Side-chain changes in a minibinder against a DUF306 protein

The starting design is a helical minibinder of 88 residues that lies across the strands and neighbouring loops of a DUF306 domain-containing protein from Micrococcales. The target sequence may cover just one domain of that protein.

Target: MLETAQAALPLQITRAELGPDPILLLSGPGWAANFSCDWSLEGNGHRIDRNYSDGNILNDAAECTTQDLEFLIDQQIEAITSNAQMIDPIFQISGGIELRVHAETDIDPWVLGLPGITLVGIADKPQ

Starting design: MSPLMRKILRRAYNAIFALEESNRQAEAGLMSKANMKTVLDIIEKSIKNIAKNIEKVLGENPEDVKKLKSLLEKVKELFEKLKKIYNQ

Here is the predicted structure of the unmutated complex.
């Protein structure tokens, strides 16, 4: 899994959006990703996560918006720091930005659609 | 929506995203049968989990329950579509 994802790098970010809950959606030429778990973005003077956007909580309606993600546009995912199973991956984004993904044991945490392959983060307990 | 319902919601959207990406690739002839099988096996487990957890929240807000059931039906529809391609 990790080797396949690393072989696709760098991944240029041309769209960054929030779906319901909020789910983080990133995409670019030939790829798209969905982060449905606890995710966080930090760097370039920004700190955003799904539980907090400048101090908000999960149940608070006054949270992160798609506009808050504009600093990601034209950046690229340059590296992935993870174990082989990609349980708690860190996506190294250009401009000193890190996307951290905190997998839960019973939720598939993310999906990465690459050219010719779909990778699904696994919620089932890895060994 | 309660924390458990939001968790079901996230799992359903994750499954929909994976199946939509996989159906697009498979319809274009770009996805290997090995990768289709991997996705189908993962999502089959997700369908069972979503259905089981919806049973736990039936007494909650009925509009939210209806939404979760609708998302599960969309997951099942996309799953069967990919499964048909896999079996060709």
């Amino acid at each position: 899994m990790l080797e396949t994802a690393q072989a696709a790098l760098p991944l240029q970010i041309t769209r960054a959006e929030l779906g319901p809950d909020p789910i983080l959606l990133l995409s670019g030429p030939g790829w798209a990703a969905n982060f449905s778990c606890d995710w966080s973005l930090e760097g370039n003077g920004h700190r955003i996560d799904r539980n907090y956007s400048d101090g908000n909580i999960l149940n608070d309606a006054a949270e992160c918006t798609t506009q808050d993600l504009e600093f990601l546009i034209d950046q690229q995912i340059e590296a992935i720091t993870s174990n082989a199973q990609m349980i708690d991956p860190i996506f190294q984004i250009s401009g000193g930005i890190e996307l951290r993904v905190h997998a839960e044991t019973d939720i598939d945490p993310w999906v990465l659609g690459l050219p010719g392959i779909t990778l699904v983060g696994i919620a089932d307990k890895p060994q | 929506m309660s924390p458990l319902m939001r968790k079901i919601l996230r799992r359903a959207y994750n499954a929909i995203f994976a199946l939509e990406e996989s159906n697009r690739q498979a319809e274009a002839g770009l996805m290997s049968k090995a990768n289709m099988k991997t996705v189908l096996d993962i999502i089959e487990k997700s369908i069972k989990n979503i259905a089981k957890n919806i049973e736990k929240v039936l007494g909650e807000n009925p509009e939210d329950v209806k939404k979760l059931k609708s998302l599960l039906e969309k997951v099942k529809e996309l799953f069967e579509k990919l499964k048909k391609i896999y079996n060709q």

Binder helix 1 makes most of the interface. Near its beginning, R6 and R10 form salt bridges with target D21, and K7 with target D106. In the middle, N14 hydrogen bonds to target S36, while Y13, F17 and A18 rest on a largely nonpolar surface that includes target I23, L25 and V111. Farther along, S22 and Q25 hydrogen bond to target T118. Helix 2 adds contacts with target I117, T118 and V120.

All structures and outcomes here are computed, and none is confirmed by experiment. Each step changes the running best, initially the starting design, and is compared with it. Residues belong to the binder unless marked as the target's.

The first step is F17Y+M31L, and predicted binding is weaker. F17 sits among target L25, A32, A33, N34 and V111, whereas M31, in a loop, only grazes target G116 and T118. Tyrosine's hydroxyl may be costly to bury in that mostly nonpolar patch, but the variant has no reliable pose and the two changes are not separated. The starting design stays.

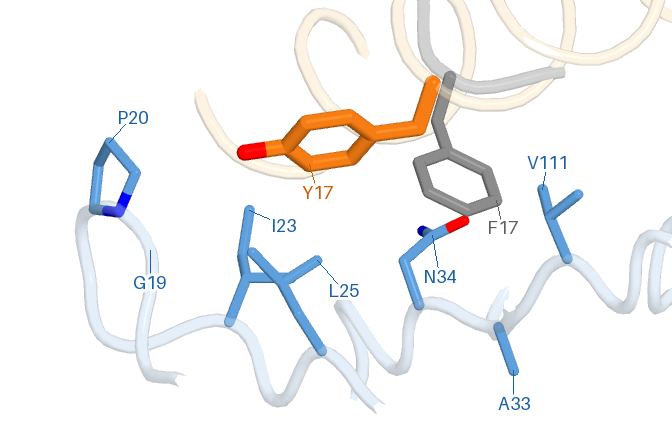
F17Y near target L25, A33, N34 and V111, with the old side chain in gray, the new one in orange and target residues in blue. The close-ups each come from a single predicted structure, whose polar contacts are dashed; the discussion ignores those that don't recur across predictions.

With N14I+A18E, predicted affinity falls sharply, and the binder cannot be placed with confidence. Isoleucine cannot make the side-chain hydrogen bond that N14 offers target S36, and glutamate puts bulk and charge where the small A18 meets target V111. Either could be responsible, and neither is kept.

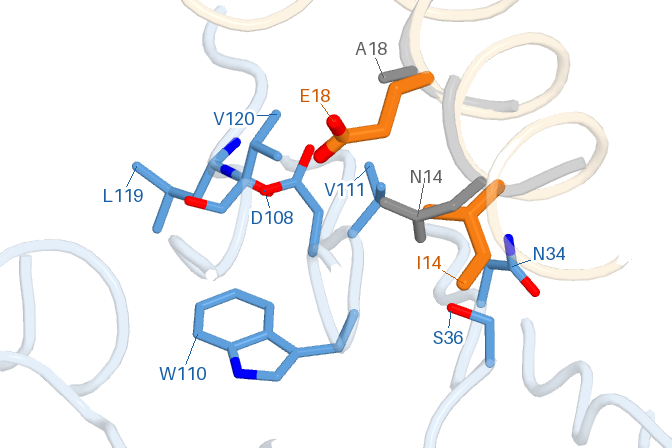
N14I+A18E laid onto the earlier design's pose, with target N34, S36, D108 and V111.

Y13W+N14F is predicted to bind much more weakly and is set aside. Y13 normally leans on target P20 and I23, and N14 lies by target S36 and D108. Both replacements are larger, and phenylalanine has no polar group. Crowding or a lost hydrogen bond is plausible, though there is no trustworthy pose to check.

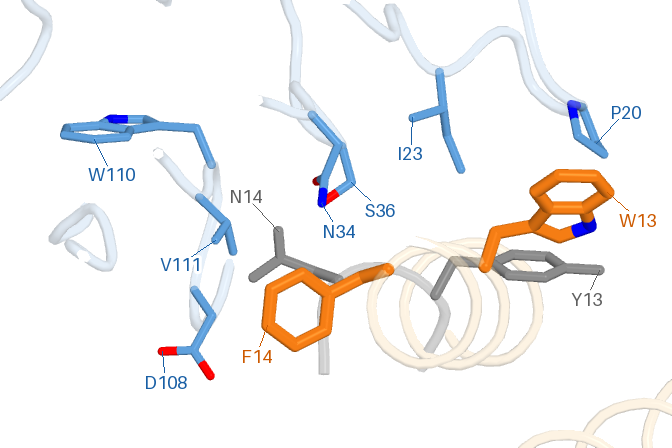
Y13W+N14F with target P20, I23, S36 and D108.

N14T leaves predicted binding about the same. Threonine keeps the hydrogen bond to target S36 and the contact with target D108, and elsewhere Q25 gains a bond to the backbone of target G116. This suggests that a small polar side chain is enough at position 14. The running best retains asparagine.

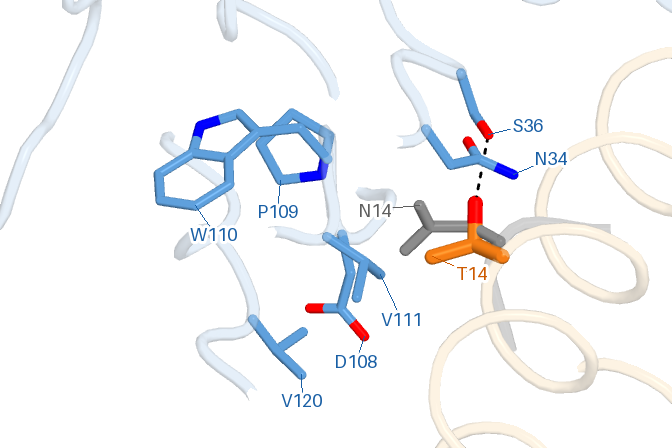
N14T with target N34, S36, D108 and W110.

Next comes L9F+L30T, for which predicted affinity rises greatly. L9 in helix 1 touches target D21, but F9 has no stable partner in this model, and loop position 30 only brushes target G116 with either side chain. Salt bridges appear elsewhere, from R10 to target D38 and from R11 to target D106. The helix may settle differently, but the changed residues' own contacts do not explain the gain. Both changes enter the running best.

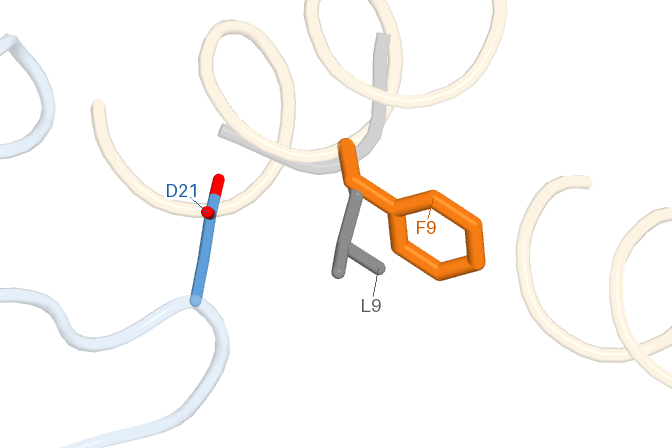
L9F beside target D21.

R11H is predicted to strengthen binding and is carried forward. Arginine forms a salt bridge with target D106 and bonds to its backbone. Histidine gives those up, stays against target I107 and hydrogen bonds to target D108. Nearby, N14 trades its packing against target D108 for a bond to target N34, while R10 loses target D38 and regains a bond to the backbone of target S36. The shorter side chain may fit better against this acidic loop.

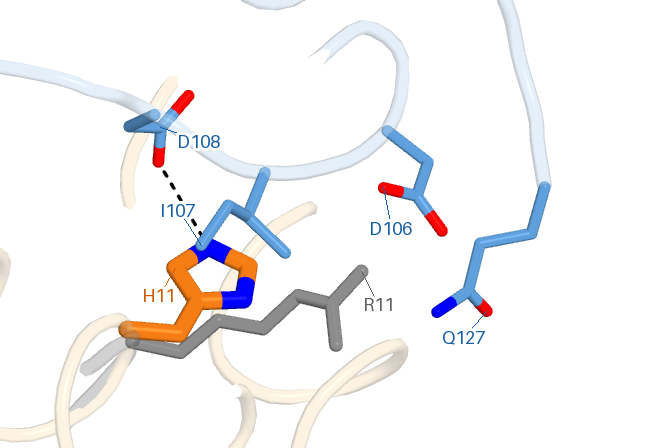
R11H with target D106, I107 and D108.

For R10K+A18T, predicted binding is far weaker, with no dependable pose. R10 pairs with target D21 and bonds to the backbone of target S36. Lysine keeps the charge but lacks arginine's broad hydrogen-bonding head, and threonine adds a branched, polar group facing target V111. The loss cannot be assigned to either alone, and both are dropped.

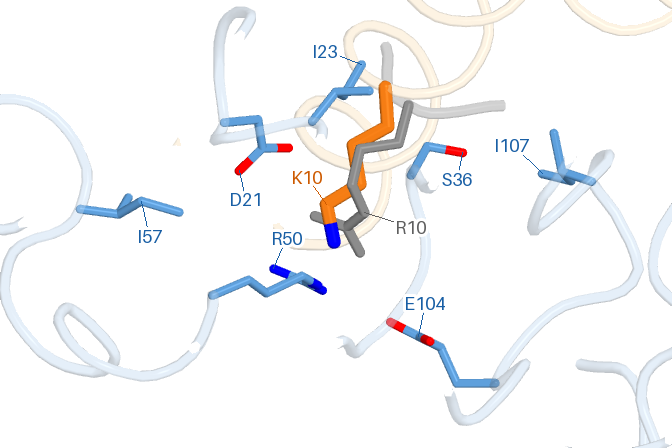
R10K with target D21, S36 and R50.

K7R+N49E is predicted to weaken binding greatly. R7 keeps the salt bridge to target D106 and adds one to target D54, though it loses lysine's contact with target I107. In helix 2, N49 hydrogen bonds to target Q127, whereas E49 finds no lasting partner. An added salt bridge thus does not guarantee a better prediction, and the running best is unchanged.

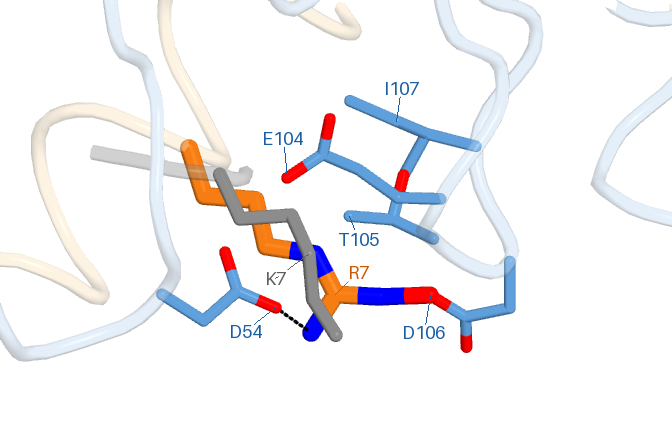
K7R with target D54, D106 and I107.

Predicted affinity holds about level with Q25K. Glutamine, late in helix 1, hydrogen bonds to the backbone of target L114, I117 and T118 and to the target's T118 side chain. Lysine loses those bonds but still lies against target G116 and I117, so the packing may matter more here than the bonds do. The change is not adopted at this step.

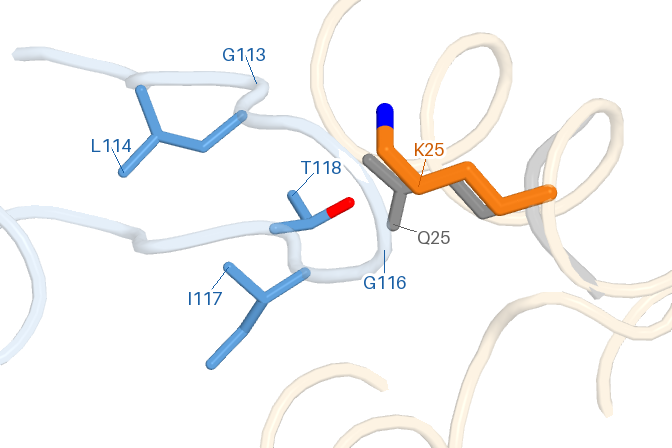
Q25K with target L114, G116, I117 and T118.

The pair P3Y+H11K is predicted to bind more weakly. P3 makes no regular contact, while Y3 reaches the target stretch from Y52 to G55. K11 still touches target I107 but bonds to the backbone of target D106 in place of target D108, and N14 loses its bonds to target N34 and D108. Lysine's resemblance to the earlier arginine suggests position 11 as the cause, without isolating it. P3 and H11 stay.

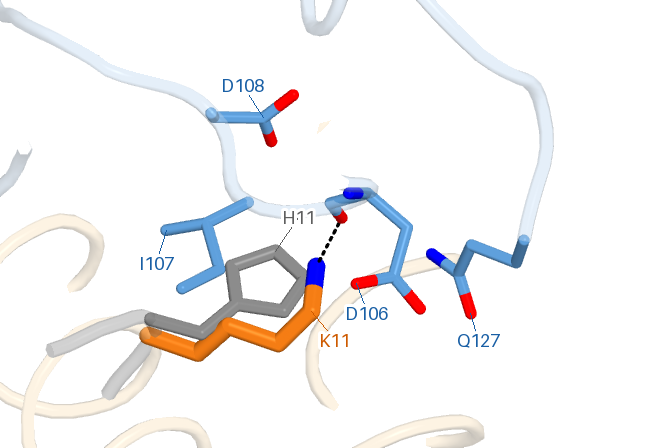
H11K with target D106, I107 and D108.

With Q25N, predicted affinity falls, so glutamine remains. Asparagine has the same amide on a shorter stem. It bonds to the backbone of target L114 and G116 but no longer reaches target I117 or T118, and elsewhere F17 loses touch with target L25. Since lysine is tolerated, enough length to reach target I117 seems more useful than the amide itself.

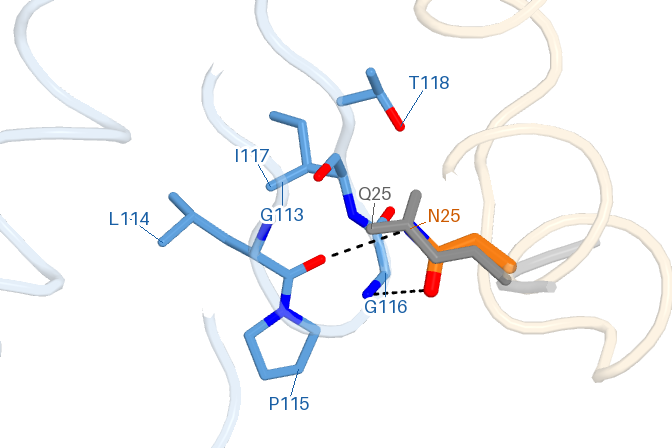
Q25N with target L114, G116, I117 and T118.

A18Y+M31L makes predicted binding much weaker and is discarded. No convincing pose emerges, but a tyrosine ring probably lacks room where alanine meets target V111. M31 is peripheral, yet M31L also appears in the weaker variant of the first step, so it may share the blame.

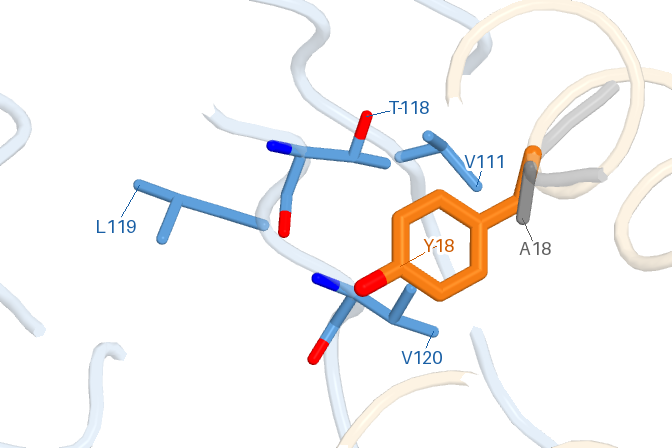
A18Y laid onto the earlier design's pose, with target V111, T118, L119 and V120.

Y13S+T30L has little effect on predicted affinity. Serine gives up the ring's packing against target P20 and I23 and only skims the surface, while position 30 remains marginal. F9 now settles against target P20 and D21, which may make up for the missing ring, and Q25 loses its bonds to target T118. The running best keeps Y13 and T30.

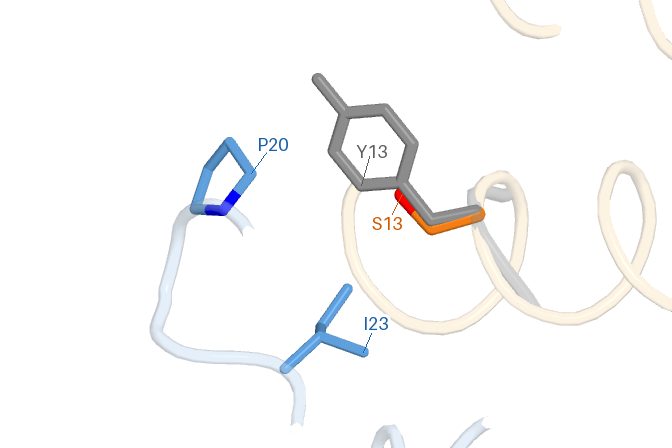
Y13S with target P20 and I23.

After R10H, predicted binding is essentially unchanged. Histidine replaces the salt bridge to target D21 with hydrogen bonds to that residue's side chain and backbone, and it touches target I23. The bond to the backbone of target S36 goes, but so does a positive charge close to target R50. These effects may roughly cancel, and R10 is retained.

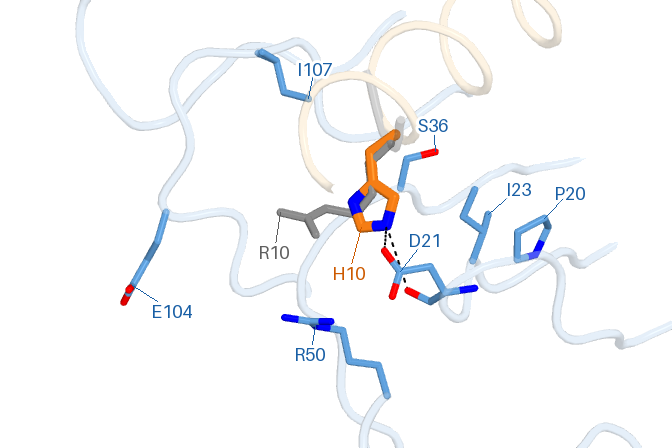
R10H with target D21, I23, S36 and R50.

Q25K+K67Y is predicted to bind more tightly and becomes the running best. As before, K25 sheds glutamine's hydrogen bonds and rests on target G116 and I117. Position 67, in helix 3, has no persistent target contact with either residue. Elsewhere, F9 gains contact with target P20 and D21, and Y13 with target N34. Because Q25K alone is neutral on the same background, the comparison points to K67Y, alone or together with K25, although direct contacts do not explain how.

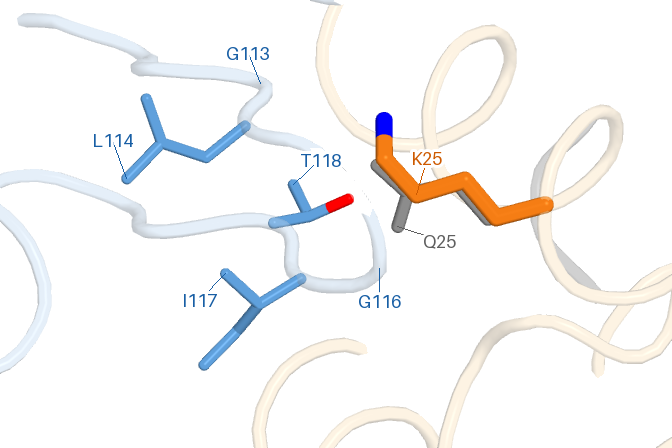
Q25K with target G113, G116, I117 and T118.

When N49E is made alone, predicted affinity falls steeply. The hydrogen bond and packing with target Q127 disappear, H11 loses its bond to target D108, and N14 no longer packs against target S36. A negative charge may be unwelcome near the target's acidic loop. This change could also account for the loss with K7R+N49E, leaving the effect of K7R unknown. N49 stays.

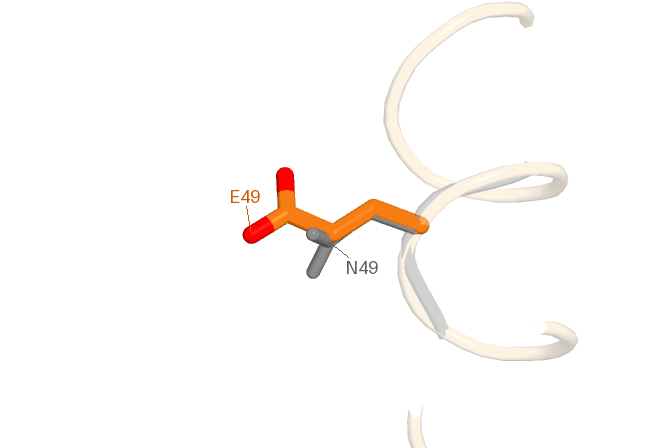
N49E with the old binder laid onto the new pose and no target residue close enough to be drawn.

Y13L is predicted to weaken binding and is not kept. Tyrosine spans target P20, I23 and N34, whereas leucine reaches only target I23. Lost coverage is a possible reason, but the even smaller serine is tolerated in Y13S+T30L. There F9 gains contacts that may compensate, while here the running best already has them.

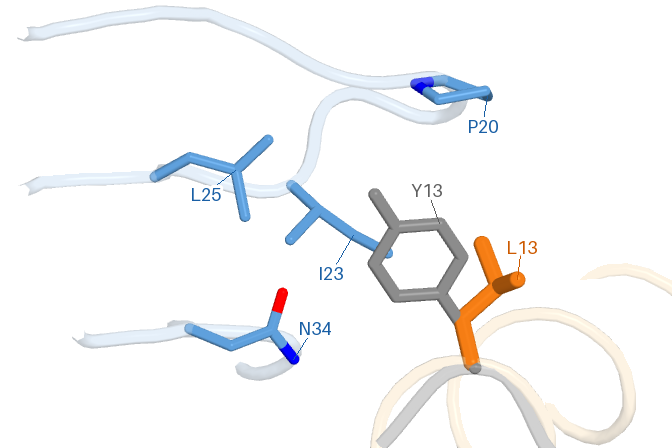
Y13L with target P20, I23, L25 and N34.

The best design overall is therefore L9F+R11H+Q25K+L30T+K67Y. It is predicted to bind far more tightly than the starting design, and its interface is modelled with confidence.

Final design: MSPLMRKIFRHAYNAIFALEESNRKAEAGTMSKANMKTVLDIIEKSIKNIAKNIEKVLGENPEDVKYLKSLLEKVKELFEKLKKIYNQ

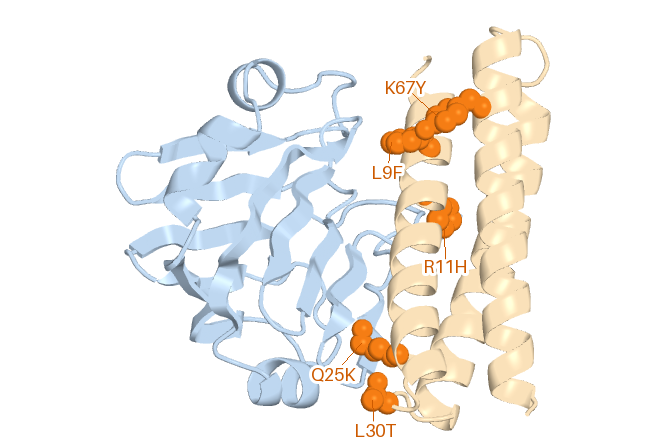
The whole final complex, with the target in pale blue, the binder in pale orange and the side chains that differ from the start as orange spheres.

Against this target, the predictions favor a binder whose first helix meets the acidic loops with basic and hydrogen-bonding side chains. R6 and R10 face target D21, and K7 faces target D106. Charge is not needed throughout: histidine does about as well as arginine at position 10 and better at position 11, where it bonds to target D108. Over the target's strands, the favored arrangement has aromatic F9, Y13 and F17, a small polar asparagine or threonine at position 14, and alanine at position 18. Position 25 suits a long side chain, glutamine or lysine, that reaches target I117. Helix 2 supports this with N35, V39 and I42 along the target's strand and a neutral N49 at target Q127. T30 and Y67 accompany predicted gains without a clear interface role.

The predictions argue most directly against glutamate at position 49, followed by asparagine at 25 and leucine at 13. They also disfavor nonpolar bulk at 14, tyrosine at 17 and residues larger than alanine at 18, though that evidence comes entirely from paired changes and is less certain.